Tuning a nanobody against a Streptomyces acyl carrier protein

The surface this nanobody covers is a mostly helical patch on an acyl carrier protein from an unclassified Streptomyces. It offers several phenylalanines, a serine and some aliphatic side chains, with acidic residues alongside. All the structures and changes in binding below come from computation, not measurement.

The target sequence: MSGEPDQYVPKMCEIWGAVLDSPVGPDDDFFTLGGDSLVAVEIEIQVEQRLGLEVDFADFFAAPTPRQLTVTAHARSGGGSQAGAGPGQP

The starting nanobody, numbered sequentially rather than by an antibody scheme: QVQLQESGGGLEQAGDSLRLSCAASGLTASTSDAGWFRQAPGKEREFVAYISSDGSSTYYTNSVKGRFTISRDNAKNTVYLQMNSLKPEDTAVYYCARFVRLGSSRRGGIFDYWGQGTQVTVSS

Modelled complex:
């Protein structure tokens, strides 16, 4: 999977929604939704298993929405060795 | 037993400054990330600021950027939130948190510890 990051955003929202047991939109804030460290670890596992993307715990602070996290994770994983391509820009 | 104790809350006027402290015991400072969160009455808890265990990375929610600064003193096992240019919208109970990785691997999980909160009230 080497497409644009936007194609993963619906799946990222679905993963967050399943873990949080609540509807999740692409610009909803992880912490406002009730996310915590246990939720973050579950999302990391599901994202790796279902999307093949890597997510770190600190990413939730820099990129706290499904859209932002997708961009961060795709740049890290889809680009091979390219990491940190401007995550967390407001 | 891990204990986090916030202090420094109080009643301030808009435009004032206030510094919150969060002293921890029962955990190692250099292996825990830290954060500040806040919850206003009738609202959901929101993220305010984050600092990595070695202090090299900080992140802030947009509404506090440029006004709040998170810092830490690992020798004292204490995390701070400097709050400048306070606004009535900053009125909330402020909670500190520590995030500790479980086990020796990246996949070992993370456990979070929370303080009991300190009230900050900002009047116009």
């Amino acid at each position: 999977m080497s497409g644009e990051p936007d194609q993963y955003v619906p799946k990222m929202c679905e993963i967050w929604g399943a873990v949080l047991d609540s509807p999740v939109g692409p610009d909803d804030d992880f912490f406002t939704l009730g996310g915590d460290s246990l939720v973050a670890v579950e999302i990391e596992i599901q994202v790796e298993q279902r999307l093949g993307l890597e997510v770190d715990f600190a990413d939730f602070f820099a990129a706290p929405t499904p859209r932002q996290l997708t961009v961060t994770a795709h740049a890290r994983s889809g680009g091979g060795s390219q990491a940190g391509a401007g995550p967390g820009q407001p | 037993q891990v204990q986090l104790q916030e202090s420094g809350g109080g009643l301030e006027q808009a435009g004032d400054s206030l510094r919150l402290s969060c002293a921890a015991s029962g955990l190692t400072a250099s292996t825990s990330d830290a954060g500040w969160f806040r919850q206003a009455p009738g609202k959901e808890r929101e993220f305010v600021a984050y600092i990595s265990s070695d202090g090299s990375s900080t992140y802030y929610t947009n509404s506090v950027k440029g006004r709040f600064t998170i810092s830490r003193d690992n020798a004292k096992n204490t995390v701070y939130l400097q709050m400048n240019s306070l606004k009535p919208e900053d009125t909330a109970v402020y909670y500190c948190a520590r995030f500790v990785r479980l086990g020796s691997s990246r996949r070992g999980g993370i456990f979070d510890y929370w303080g009991q909160g300190t009230q900050v009230t900002v009047s116009s």

At the start, the binder's framework residues Phe37 and Phe47 rest on target Phe31. Target Phe61 meets binder Phe47, Tyr50 and Tyr59 from the CDR2 loop, and Phe99 from CDR3. Further along CDR3, Ile110 and Asp112 hydrogen-bond to target Ser37.

Round 1 alters the binder by D112H, and its predicted grip loosens sharply. Aspartate hydrogen-bonds to target Ser37, whereas the histidine variant cannot be placed with confidence. The ring's bulk or the lost charge could be responsible.

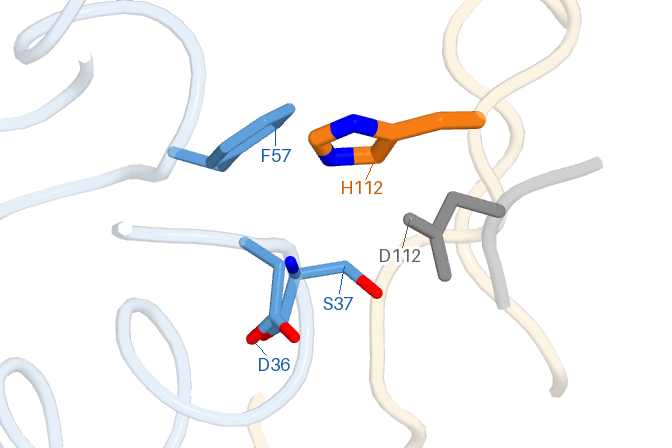
D112H, with the old side chain in gray, the new one in orange, and target Asp36, Ser37 and Phe57 in blue. Throughout, dashed lines are the polar contacts of just the one model drawn; only those that persist from model to model count as bonds in the text.

Round 2 sets D33E, I110V and F111Q against the starting design, and the prediction comes out better. In CDR1, Glu33 grazes target Phe57 and Ala58, where aspartate grazed only Phe57. Val110 still lies against target Ser37 and Phe57, while Gln111 gives up a faint contact with Ser37. The hydrogen bonds from binder positions 110 and 112 disappear, so the contacts do not explain the gain. All three mutations carry forward, with none singled out for credit.

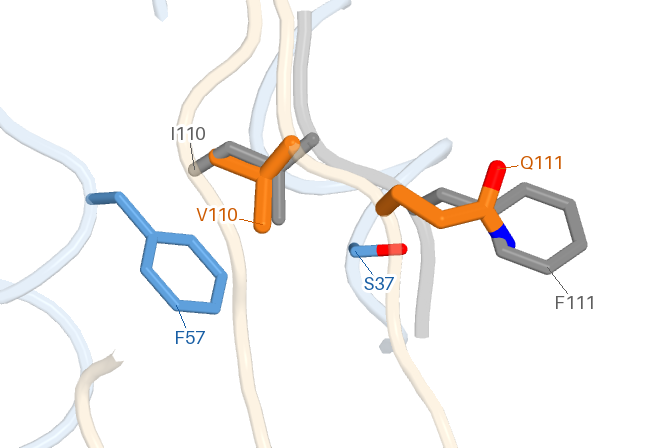
I110V and F111Q beside target Ser37 and Phe57.

In round 3, the model suggests that Y59S leaves affinity lower than in the best design so far. Tyrosine covers target Phe61 and Ala62, but serine reaches only Ala62. Binder Phe37 picks up a contact with Phe61, apparently too little to replace the ring.

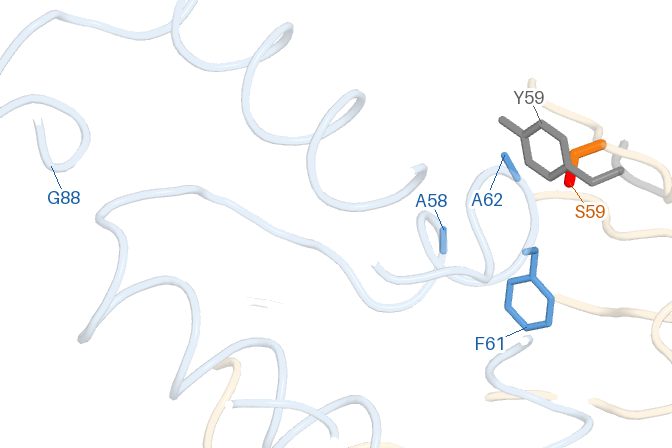
Y59S beside target Ala58, Phe61 and Ala62.

Round 4's binder, with R101L in CDR3, is a much weaker predicted hit. Arginine forms a salt bridge with target Asp56, while leucine finds no lasting partner. The binder shifts, and although its Asp112 regains the hydrogen bond to target Ser37, the charge pair seems to matter more.

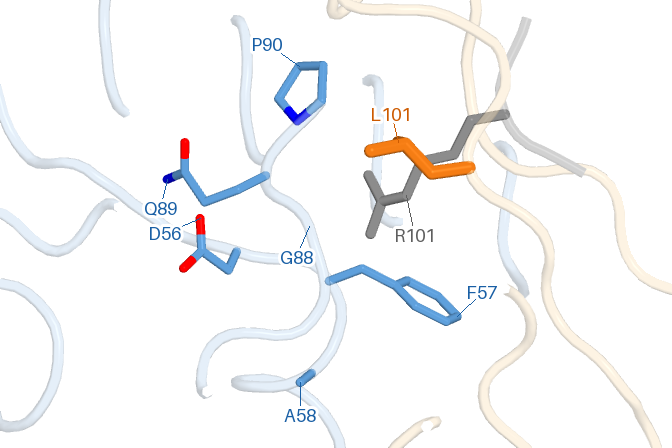
R101L near target Asp56, Phe57 and Ala58.

What F99W, R107Y and D112L do in round 5, basically, is cut predicted binding severely. Beforehand, Phe99 sits against target Phe57 and Phe61, Arg107 pairs with target Glu48, and Asp112 touches target Ser37. The variant has no reliable placement, and the blame cannot be divided among these CDR3 mutations.

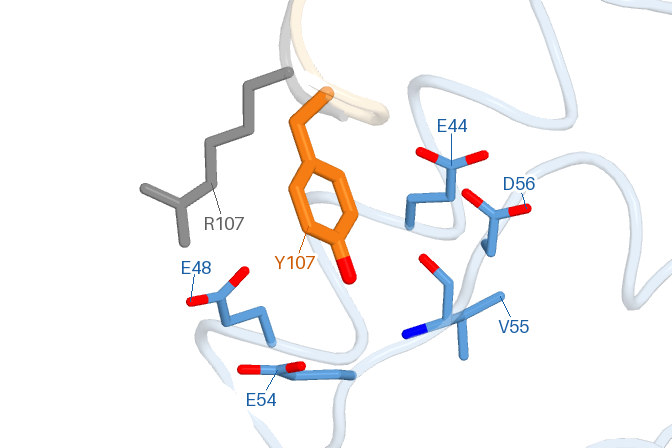
R107Y, overlaid on the earlier design's pose, near target Glu44, Glu48 and Glu54.

Round 6 changes the binder by Y59F, and its modelled grip loosens. Phenylalanine keeps the contacts with target Phe61 and Ala62, and binder Arg106 even gains a salt bridge to target Asp56. The tyrosine hydroxyl appears useful, though the contacts do not show why.

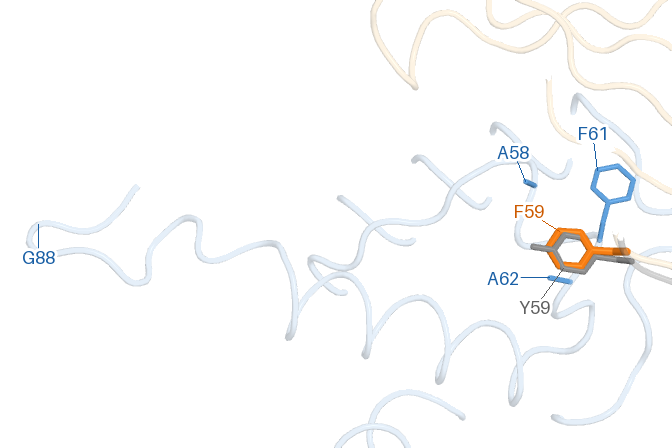
Y59F with target Ala58, Phe61 and Ala62.

Round 7 compares E33I with the best design so far, and the computed result is far worse. Glu33 only brushes target Phe57 and Ala58, yet with isoleucine the binder's position becomes uncertain. Such light contact explains little; perhaps a branched, greasy side chain disturbs the neighboring loops.

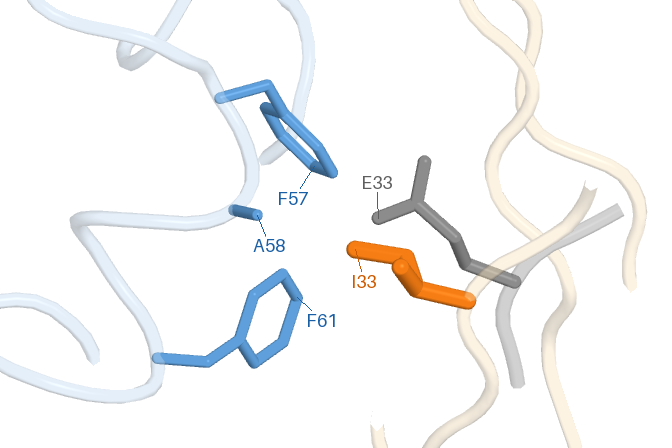
E33I near target Phe57, Ala58 and Phe61.

For round 8, the model suggests that Y50D leaves affinity far lower. Tyr50 leans on target Phe61, and the aspartate variant yields no trustworthy complex. A short, charged side chain is probably a poor partner for that nonpolar ring.

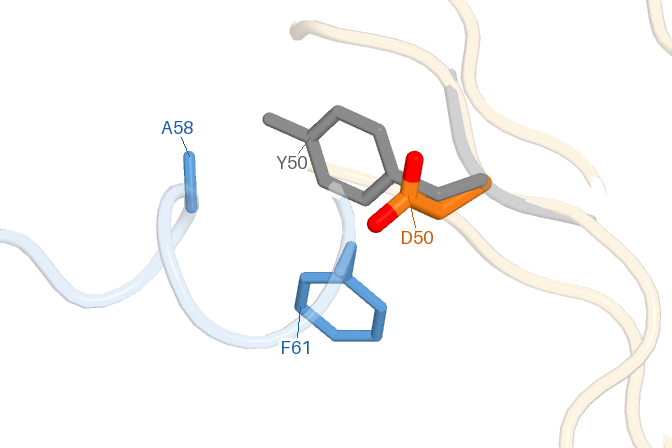
Y50D, overlaid on the earlier design's pose, beside target Ala58 and Phe61.

With R107F, the binder of round 9 is a stronger predicted hit. Arginine lies against target Glu48 and forms a salt bridge with it, while phenylalanine spreads across target Glu44, Ile45 and Glu48. Although this helix is acidic, its isoleucine and the carbon stems of its glutamates plausibly make a good seat for a ring. The mutation is kept.

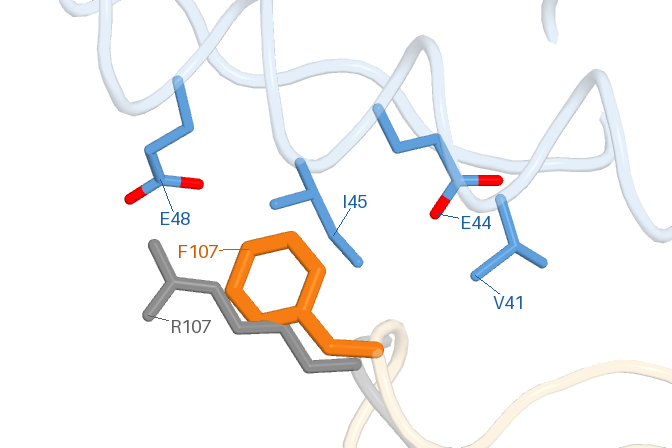
R107F with target Val41, Glu44, Ile45 and Glu48.

Round 10 tries R101L on this updated design, and what it does is greatly reduce expected binding. The salt bridge to target Asp56 is removed, and this time the model cannot settle on a placement. Unlike the arginine at binder position 107, this one appears to need its charge.

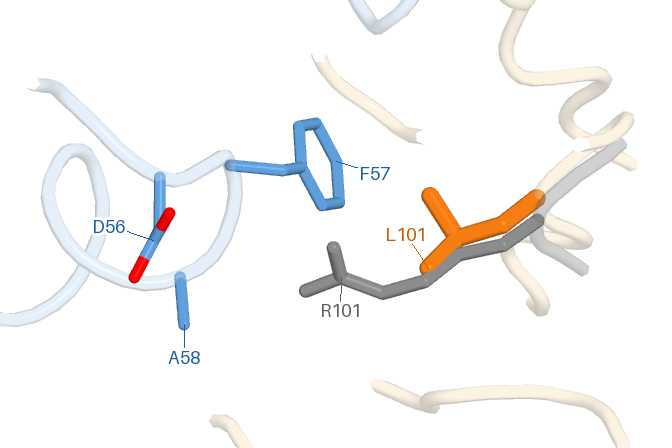
R101L alongside target Asp56, Phe57 and Ala58.

Round 11 alters the binder by Y59T, and its predicted hold becomes much looser. Threonine touches target Phe61 and Ala62 as tyrosine does, and binder Asp112 gains a contact with target Ser37. The partners alone do not explain the drop, but a small side chain may cover them less fully.

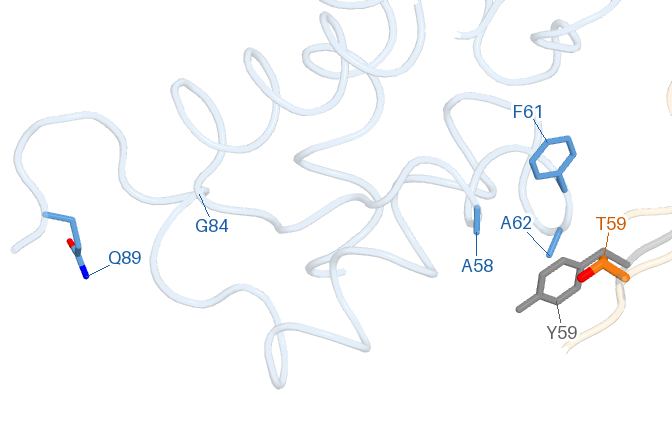
Y59T near target Ala58, Phe61 and Ala62.

Round 12 puts R101I up against the best design so far, and the prediction is far worse. Isoleucine trades the salt bridge with target Asp56 for a glancing touch on target Phe57, presumably leaving the acid without a countercharge.

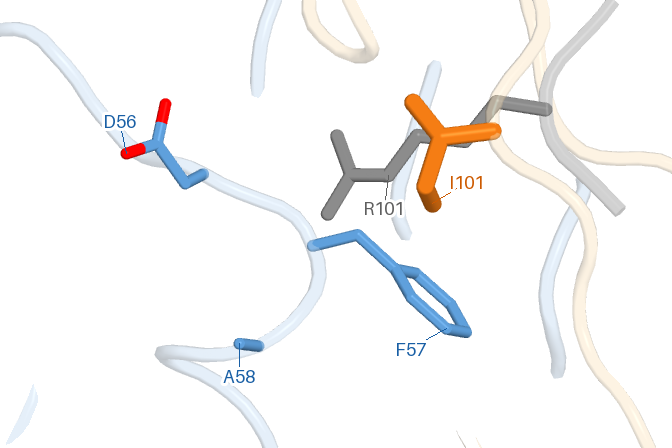
R101I beside target Asp56, Phe57 and Ala58.

In round 13, the model suggests that F99Y leaves affinity higher than before. Both rings nestle against target Phe57 and Phe61, so the contacts give no clear reason. Tyrosine may preserve the aromatic fit while its hydroxyl suits the surroundings better. It joins the best design so far.

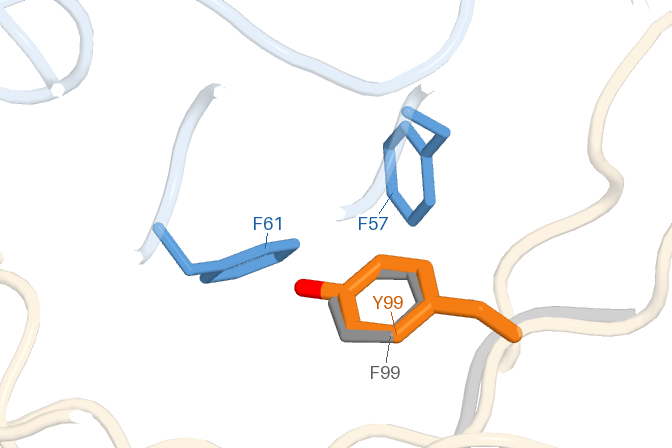
F99Y with target Phe57 and Phe61.

Round 14's binder, carrying E33D, Y59K and R106G, is a far weaker predicted hit. The mutations replace Glu33, which skims target Phe57 and Ala58, Tyr59, which covers target Phe61 and Ala62, and CDR3's Arg106, which pairs with target Glu48 and rests on Glu54. No dependable complex emerges. Losing Tyr59 is a reasonable suspect given earlier rounds, but its share is not isolated.

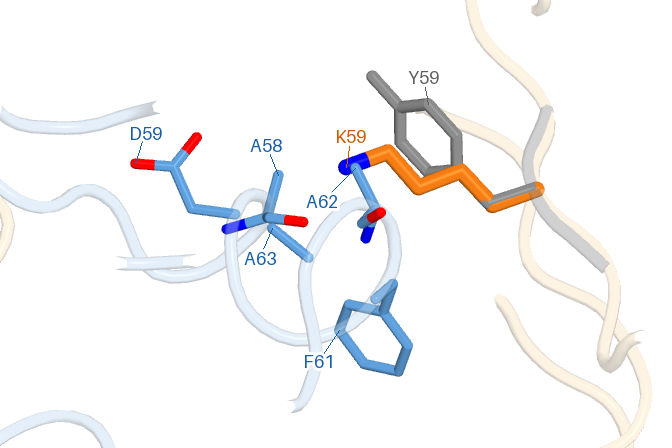
Y59K, overlaid on the earlier design's pose, near target Asp59, Phe61 and Ala62.

In round 15, what E33I, F107Y and V110H do is reduce modelled binding steeply. Going in, Glu33 lightly touches target Phe57 and Ala58, and Phe107 lies across target Glu44, Ile45 and Glu48. Val110 fits against target Ser37, Val41 and Phe57, its backbone again hydrogen-bonded to Ser37. The variant cannot be positioned reliably. Since E33I already fared badly alone, this says little about the other two.

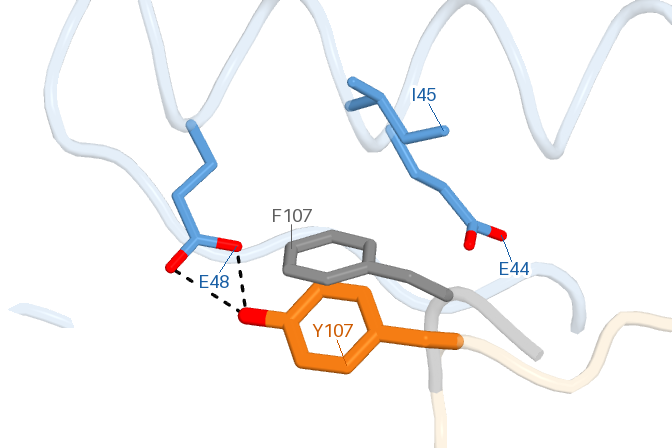
F107Y beside target Glu44, Ile45 and Glu48.

Round 16 modifies the binder by Y99M, and its computed grip slackens greatly. Tyrosine contacts target Phe57 and Phe61, while methionine leaves the binding geometry unresolved. A flexible hydrophobic chain seems unable to stand in for a flat ring here.

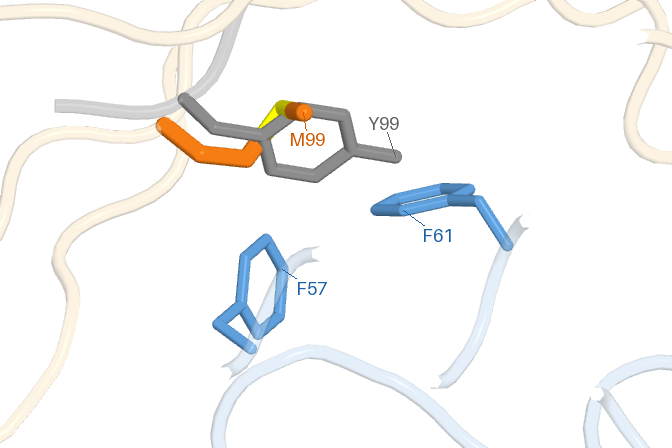
Y99M near target Phe57 and Phe61.

Round 17 weighs Y50L against the best design so far, and it is predicted to be far worse. The ring that meets target Phe61 is gone, and no convincing placement remains. With both leucine and aspartate faring poorly, the position likely needs tyrosine's shape or reach, beyond simple greasiness.

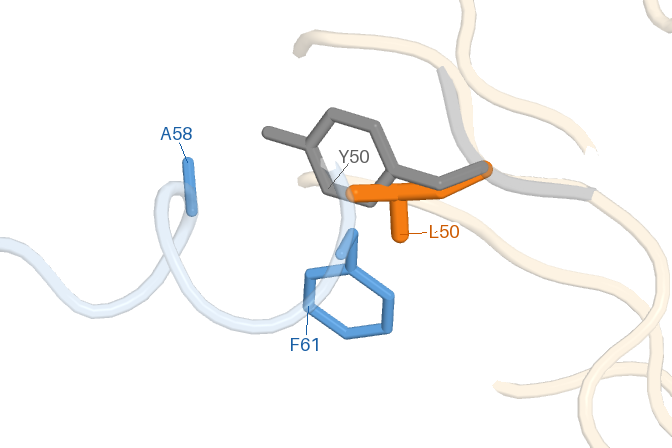
Y50L, overlaid on the earlier design's pose, with target Ala58 and Phe61.

For round 18, the model suggests that R101N leaves affinity much lower. Arginine's salt bridge to target Asp56 is lost, and asparagine makes no consistent contact. Polarity is apparently not enough without length and positive charge.

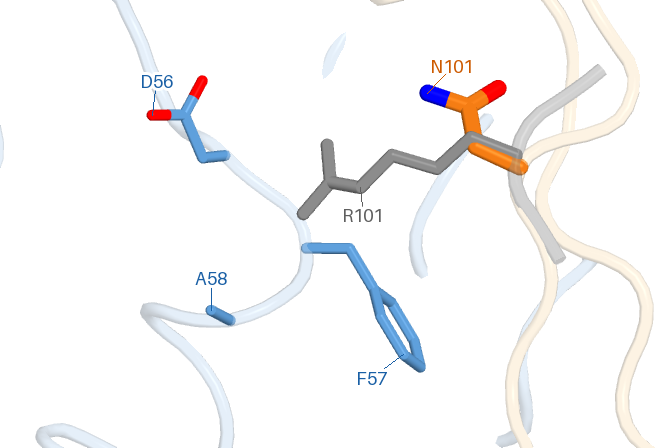
R101N with target Asp56, Phe57 and Ala58.

The best design overall is the one from round 13, which carries D33E, F99Y, R107F, I110V and F111Q. It is predicted to bind far better than the start, although its modelled interface is only moderately confident.

Its sequence: QVQLQESGGGLEQAGDSLRLSCAASGLTASTSEAGWFRQAPGKEREFVAYISSDGSSTYYTNSVKGRFTISRDNAKNTVYLQMNSLKPEDTAVYYCARYVRLGSSRFGGVQDYWGQGTQVTVSS

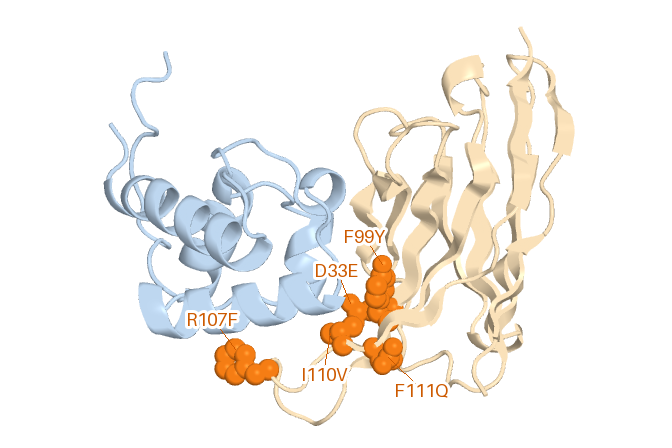
The whole final complex, with the target in pale blue, the binder in pale orange, and side chains that differ from the start as orange spheres.

The predictions favor a binder that meets this target's phenylalanines with rings of its own. Binder Phe37 and Phe47 cover target Phe31 and Phe61, while Tyr50, Tyr59 and Tyr99 gather around target Phe61, with Tyr99 also reaching Phe57. At binder positions 59 and 99, tyrosine is preferred even to phenylalanine.

Along the acidic side, they favor binder Arg101 opposite target Asp56, but phenylalanine at binder position 107, against the helix around target Ile45. Binder Arg106 pairs with target Glu48, and the compact Val110 sits by target Ser37, Val41 and Phe57, though neither position is tested alone. The changes to avoid, by these predictions, are nonaromatic residues at binder positions 50, 59 and 99, neutral replacements for Arg101, and isoleucine in place of Glu33, however lightly that residue touches the target.